A lone tryptophan sits in a helix of the target, the preprotein translocase subunit SecB from Ignavibacteria. The binding site around it takes in an exposed strand edge, helical surfaces and a proline-rich tail.

The target sequence: MNKETKKPKISPEDYKKILQGLELISISLKESKTFINVDITPPTELSIQIKDEASYKIKEEGIVFVFQKYNIDARKPQSKTRFIQLEVTFLVKVYSKEIFTEDFFDVYKNISLHLNTWPYLREFVNQITSRMNVPPLTLPFYKTP

The starting design, a 71-residue minibinder: MNKLKYEAGDYKVTLYTDRDLKKPIEFLMEVLGMTTQEVKNLFEESFGHSISGEDDLFSALEELDKYVRSQ

Every structure and outcome here is computed, so each verdict comes from a prediction and none from an assay. The binder starts with its second strand paired to target residues T44 through I50 and its first two helices against the target's helices. Each trial makes one or two swaps in the current lead. Swapped residues are always the binder's, and the residues they touch are the target's.

Is V13→P expected to increase affinity for the target? V13 lies in the binder's second strand, against target I48. No, a decrease is expected, and the model cannot place the variant with confidence. Proline lacks a backbone NH and fits poorly in mid-strand, so it probably distorts the pairing.

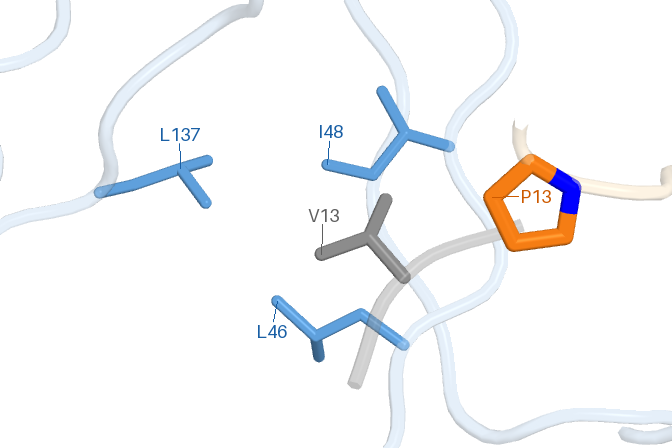
V13→P, overlaid on the earlier pose near target L46, I48 and L137, with the old side chain gray, the new one orange and target residues blue. In every panel, a dashed line is a polar contact in that particular model; the text counts only contacts that most of the models share.

Do Y11→V and L21→M make predicted binding tighter, looser or the same? Y11 nestles among target T44, L46, P135 and L137 and hydrogen-bonds to the P135 backbone, while L21, in the first helix, touches L115 and Y142. Looser, with no reliable pose. Valine has neither tyrosine's reach nor its hydroxyl, a plausible cause, though this trial cannot separate the swaps.

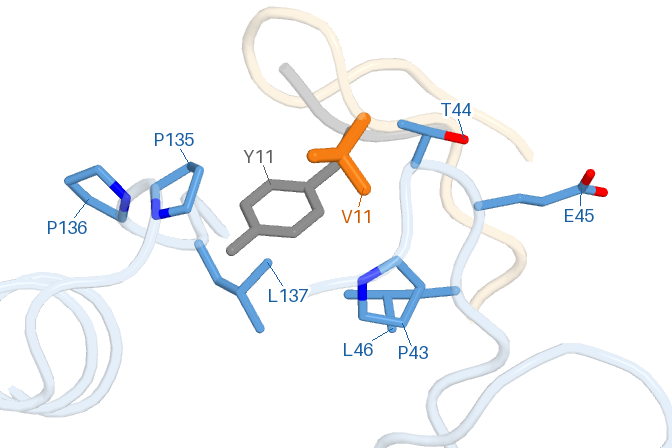
Y11→V beside target T44, L46, P135 and L137.

Would L15→V with E45→Q hurt the binder's modelled grip? L15, on the second strand, contacts target I48, I50 and P140, and the binder's E45, in the second helix, only grazes Q20. Yes, it is predicted to weaken binding, and the pose becomes uncertain. Valine may be too short to bridge the target's strand and tail.

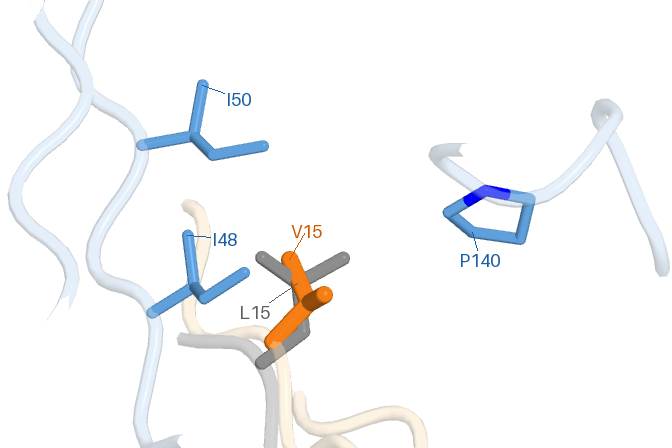
L15→V beside target I48, I50 and P140.

Is L15→M with R19→N better, worse or a tie in the prediction? L15 sits in that same hydrophobic patch, and R19, in a loop, forms a salt bridge with target D52, hydrogen-bonds to N110 and touches H114. A tie. Methionine reaches I50, P140 and the tryptophan, W118, while asparagine hydrogen-bonds to H114. The salt bridge from binder E38 to target K16 also disappears. A long, flexible hydrophobe seems acceptable at 15, and the arginine's polar contacts look replaceable.

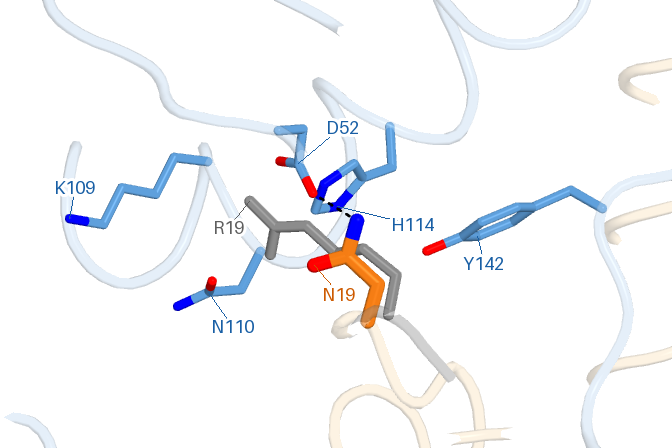
R19→N beside target D52, N110 and H114.

Are L4→T and E26→Y likely to strengthen binding? L4, in the first strand, rests on target P140, and E26, in the first helix, has no lasting contact. No, they are probably neutral. Neither new side chain holds onto the target, and binder K22 lets go of T144, so these contacts appear to contribute little.

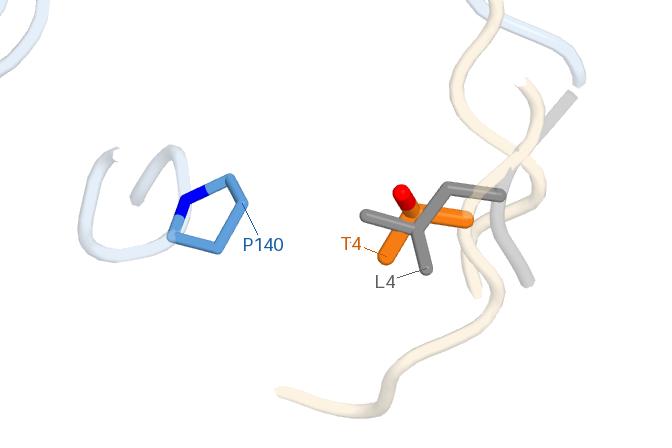
L4→T beside target P140.

Should we expect higher affinity from Y11→D with K12→L? Y11 fills the space between the target's strand and P135, while K12 pairs its backbone with T44 and L46 and lies along target E45. No, lower affinity is expected, and no dependable pose emerges. Aspartate would put a charge in a largely nonpolar niche, and leucine removes a positive charge beside a glutamate. Either could be responsible.

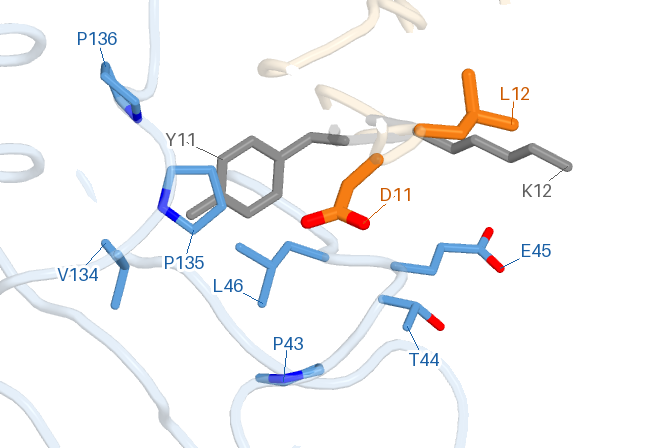
Y11→D and K12→L beside target T44, E45, L46 and P135.

What is the modelled verdict on L32→I: tighter, looser or the same? L32, in the first helix, touches target P8 and P12. Much tighter, and this variant becomes the current lead. The isoleucine itself makes no persistent contact, but the pose shifts: binder F27 gains P12 and Y15, and binder V31 moves from P8 to P12. Branching closer to the backbone may reseat the helix, though the contacts do not explain so large a gain.

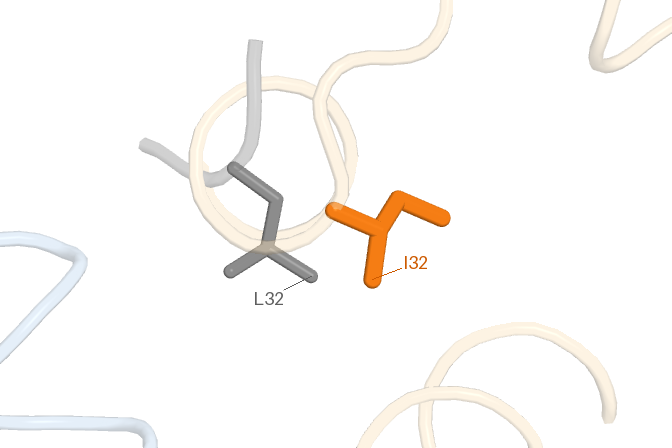
L32→I, with the old binder overlaid on the new pose and no target residue close enough to draw.

Would L15→E with E63→Q cost the binder any predicted grip? L15 still lies against target I48, I50 and P140, and E63, in the third helix, just brushes T144. Yes, predicted binding weakens sharply, and the model loses confidence in the placement. Burying a carboxylate among those nonpolar residues is the likelier problem.

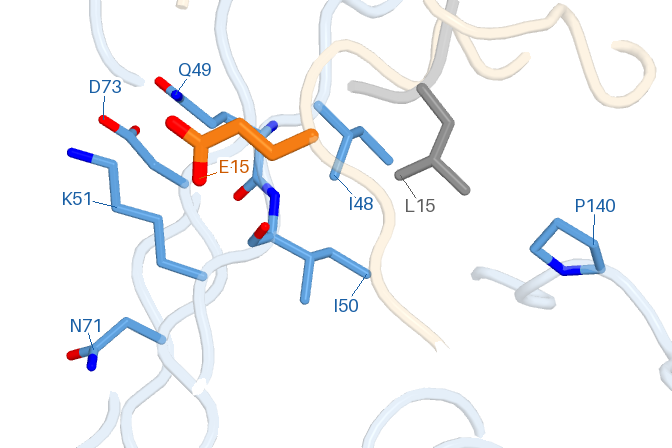
L15→E, overlaid on the earlier pose near target I48, I50 and P140.

How does the model tag F58→M with E62→D: better, worse or tie? Both sit in the third helix, F58 against target H114, L115 and Y142, and E62 against L115. Far worse, with no trustworthy pose. Losing the ring may undo the packing here, and aspartate is both shorter than glutamate and less suited to a helix.

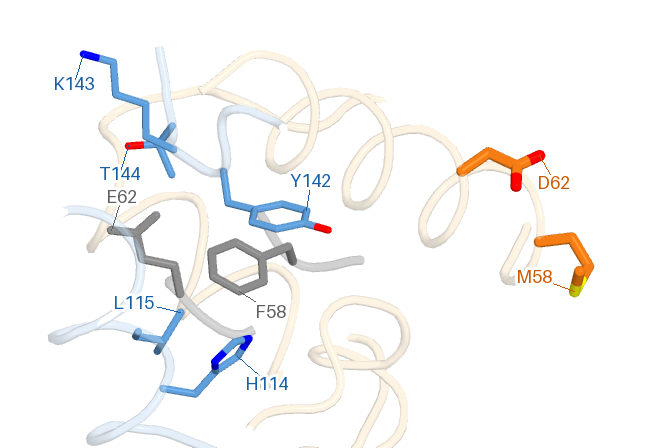
F58→M and E62→D, overlaid on the earlier pose near target H114, L115 and Y142.

Is V13→L with K23→Y likely to tighten the complex? V13 touches target I48, and K23, in the first helix, touches T5. No, it probably weakens binding a great deal. Leucine trades I48 for L46 and L137, while tyrosine keeps T5, adds P8 and hydrogen-bonds to the K6 backbone. The pose shifts, and binder D10 leaves P135. The bulkier side chains may win local contacts at the expense of the overall fit.

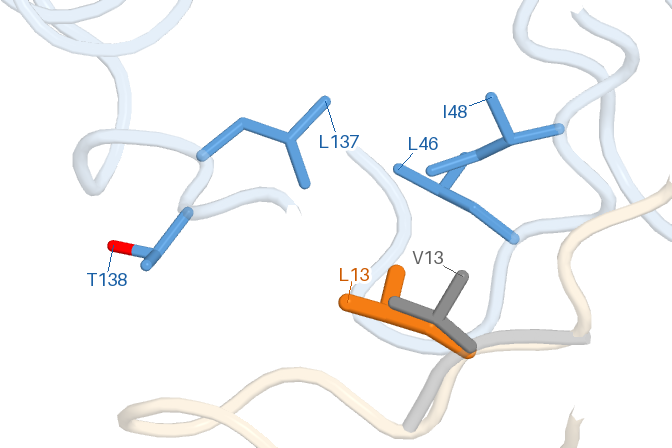
V13→L beside target L46, I48 and L137.

Is D10→P expected to raise affinity? D10 sits in the loop before the second strand and touches target P135. No, a large drop is expected. Proline still touches P135, but the binder moves and its F27 loses P12 and Y15. Proline's restricted backbone may reshape the turn, with effects that reach the first helix.

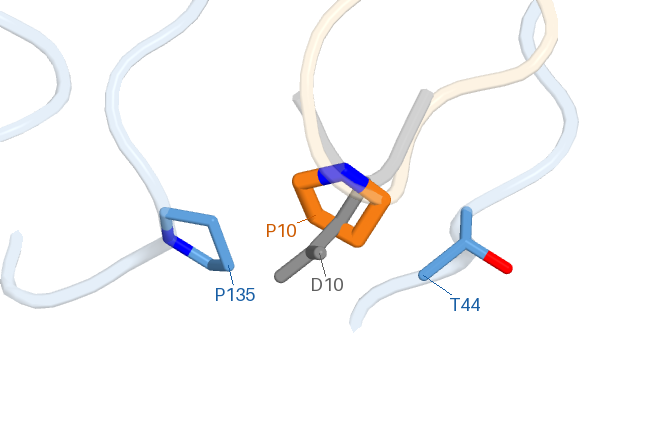
D10→P beside target T44 and P135.

Is predicted binding tighter, looser or unchanged with P24→D and S50→A? P24, in the first helix, leans on target I111, and S50, in a loop, has no regular partner. Tighter, so both swaps join the current lead. Aspartate keeps I111 and adds a hydrogen bond to Y142, while alanine settles against P119 and Y120. The pose shifts, bringing binder N2 and L4 to P145 and binder T17 to I50. A polar partner for the tyrosine and a small nonpolar group by the helix both make chemical sense, but neither is tested alone.

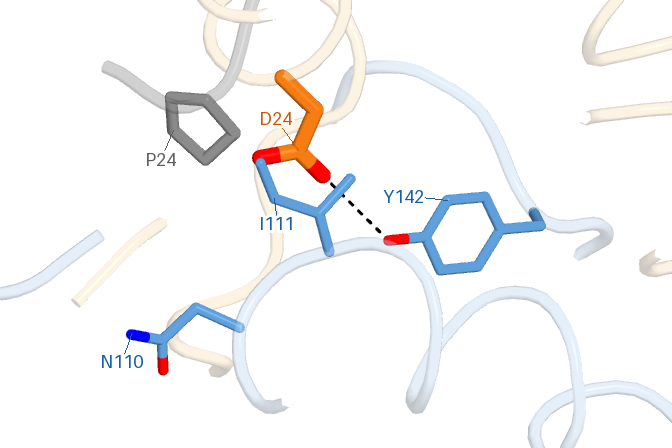
P24→D beside target N110, I111 and Y142.

Would Y16→V with D18→N loosen the modelled grip? Y16 pairs its backbone with target I48 and I50 and lies over Q49, while D18, in the next loop, skims I50. Yes, weaker binding is predicted. Valine keeps the pairing and Q49, but asparagine has no stable contact, and binder M1, L4 and T17 lose Q49, P145 and I50 respectively. The ring or the charge may have helped hold those residues in place.

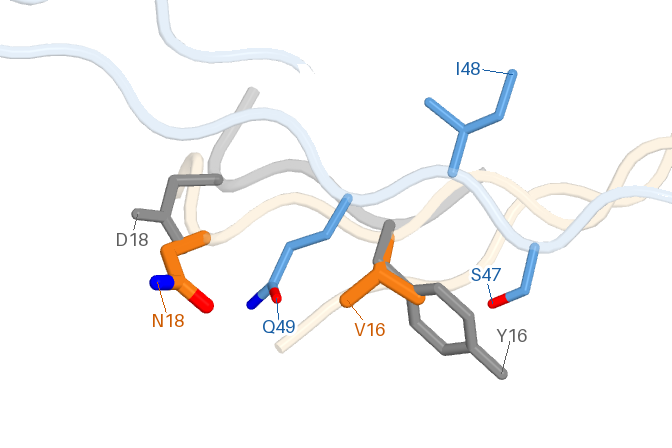
Y16→V and D18→N, with target S47, I48 and Q49.

Does T14→L with I32→S come out better, worse or tied in the model? T14 makes backbone hydrogen bonds to target L46 and I48, and in the current lead I32 touches P12, Y15 and K16. Much worse. Leucine preserves the backbone bonds, but serine only grazes P12, and the pose shifts. Losing hydrophobic bulk at 32 is a reasonable explanation, although threonine also favors a strand more than leucine does.

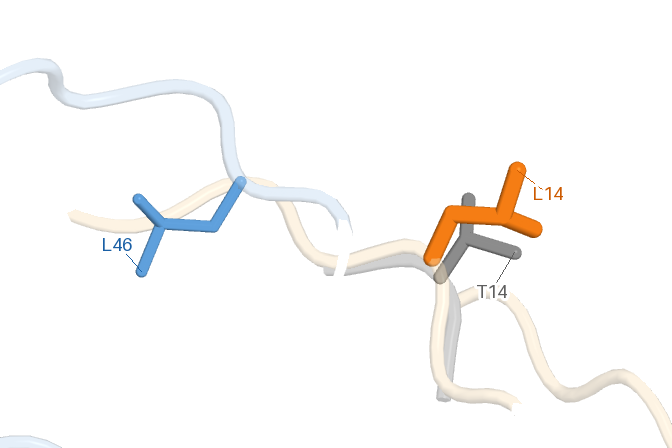
T14→L beside target L46.

Are H49→F and S52→E likely to make binding stronger? Both are in a loop, where H49 touches target L24 and makes a backbone hydrogen bond with Y120, and S52 lies loosely near P119, R122 and E123. No, they probably weaken it greatly. Phenylalanine holds neither of histidine's contacts, and glutamate meets F141. The loop seems to lose its anchorage, and either swap could be the cause.

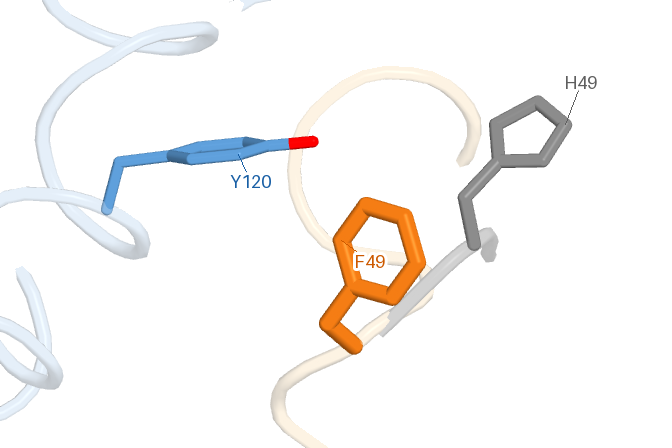
H49→F beside target Y120, with the old binder overlaid on the new pose.

Is an increase in affinity expected from L15→I with S46→T? L15 contacts target I48, I50 and P140, and S46, in the second helix, contacts L115. No, a steep decrease is expected. Isoleucine loses I48, threonine adds N116, and binder T17 and A50 lose I50 and Y120. Methionine also lacked I48 in a variant that tied, so that loss is an incomplete explanation. Branching next to the backbone may fit poorly at either position.

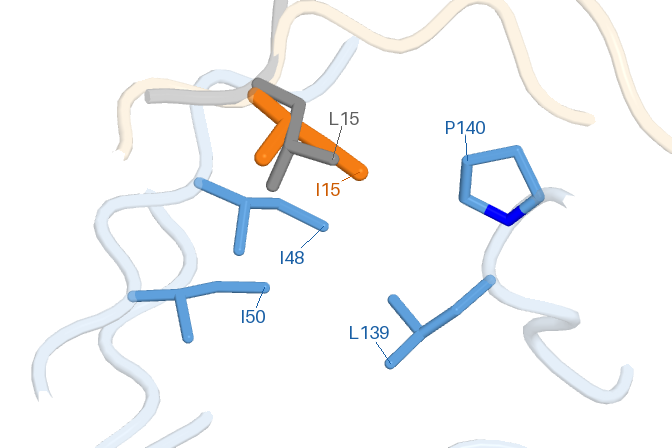
L15→I beside target I48, I50 and P140.

Do R19→L and F27→Y give a tighter, looser or equal predicted complex? R19 by now lies against target W118 and Y142, without its early salt bridge, and F27, in the first helix, touches P8, V107 and I111. Tighter, and the pair enters the current lead. Leucine keeps both rings and adds H114, while tyrosine keeps the same partners as phenylalanine. An aromatic pocket plausibly prefers an uncharged hydrophobe, though the swaps share the credit.

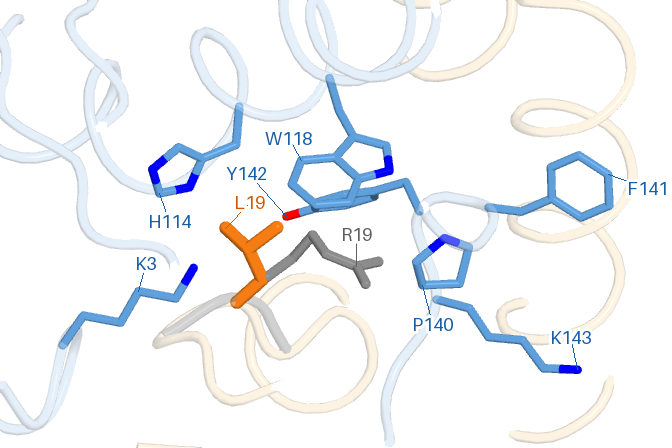
R19→L beside target H114, W118 and Y142.

Would K12→R hurt the predicted grip? K12 pairs with the backbone of target T44 and L46 and lies beside E45. No, binding should hold steady. Arginine keeps the pairing and forms a salt bridge with target E45, which may add little because water competes for surface charges. The lysine stays.

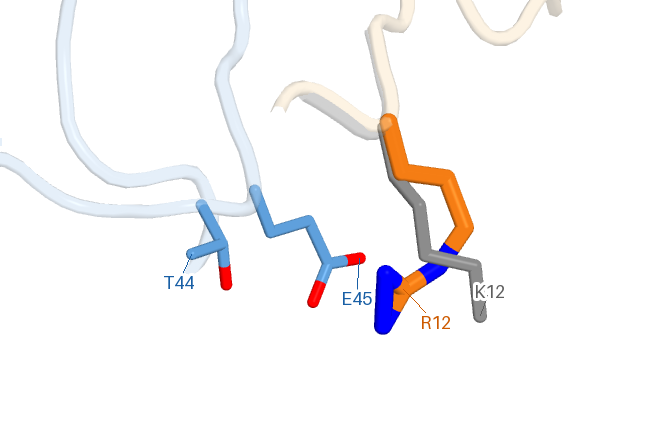
K12→R beside target T44 and E45.

Does the model call L21→M, on its own, better, worse or a tie? L21 now touches target Y142 and K143. A tie, so the leucine stays. Methionine keeps Y142 and drops K143, while binder V31 and L42 regain P8 and L115. This tolerance points to Y11→V as the trouble in the earlier pairing, although the design has changed since then.

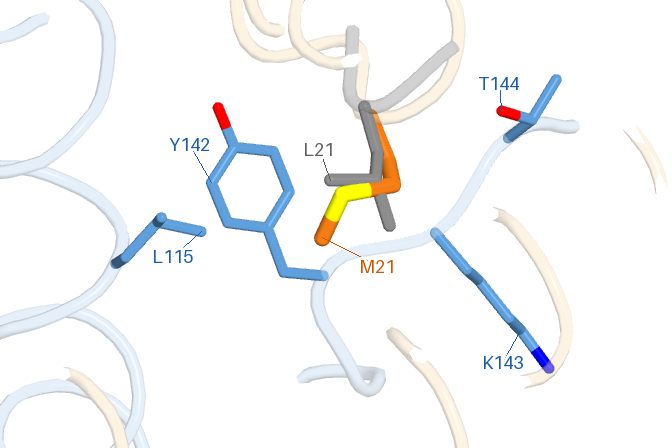
L21→M beside target L115, Y142 and K143.

The best design overall carries L32→I, P24→D, S50→A, R19→L and F27→Y. Its interface is modelled with confidence, and it is predicted to bind far better than the start.

The final sequence: MNKLKYEAGDYKVTLYTDLDLKKDIEYLMEVIGMTTQEVKNLFEESFGHAISGEDDLFSALEELDKYVRSQ

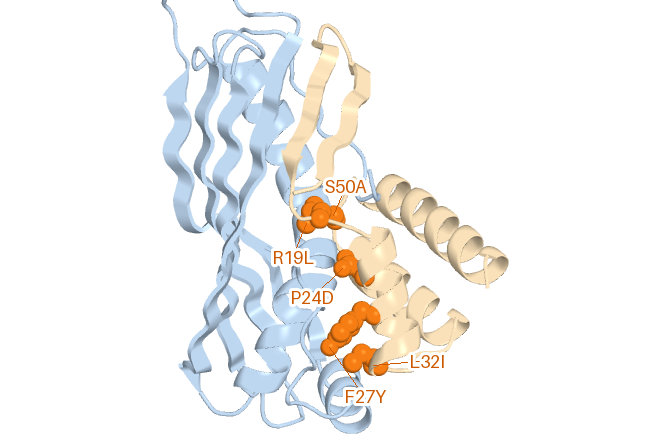
The final complex, with the target pale blue, the binder pale orange and the changed side chains as orange spheres.

For this target, the predictions favor a binder strand paired along target T44 to I50, with nonpolar side chains reaching toward the tail. That means tyrosine at binder position 11, valine at 13, and leucine or perhaps methionine at 15. Beyond the strand, they favor a hydrophobe at 19 among target H114, W118 and Y142, aspartate at 24 to hydrogen-bond with Y142, an aromatic ring at 27 against V107 and I111, and isoleucine at 32 near Y15 and K16. In the later loop, histidine at 49 and alanine at 50 suit the surface around target Y120. Binder positions 12 and 21 tolerate conservative swaps.

The clearest thing to avoid is proline at 10 or 13. Evidence from paired swaps also argues against charge at 11 or 15, valine or isoleucine at 15, serine at 32, and removing the rings at 11, 16 or 58. An added contact does not guarantee a predicted gain, so it matters how the whole binder sits after each swap.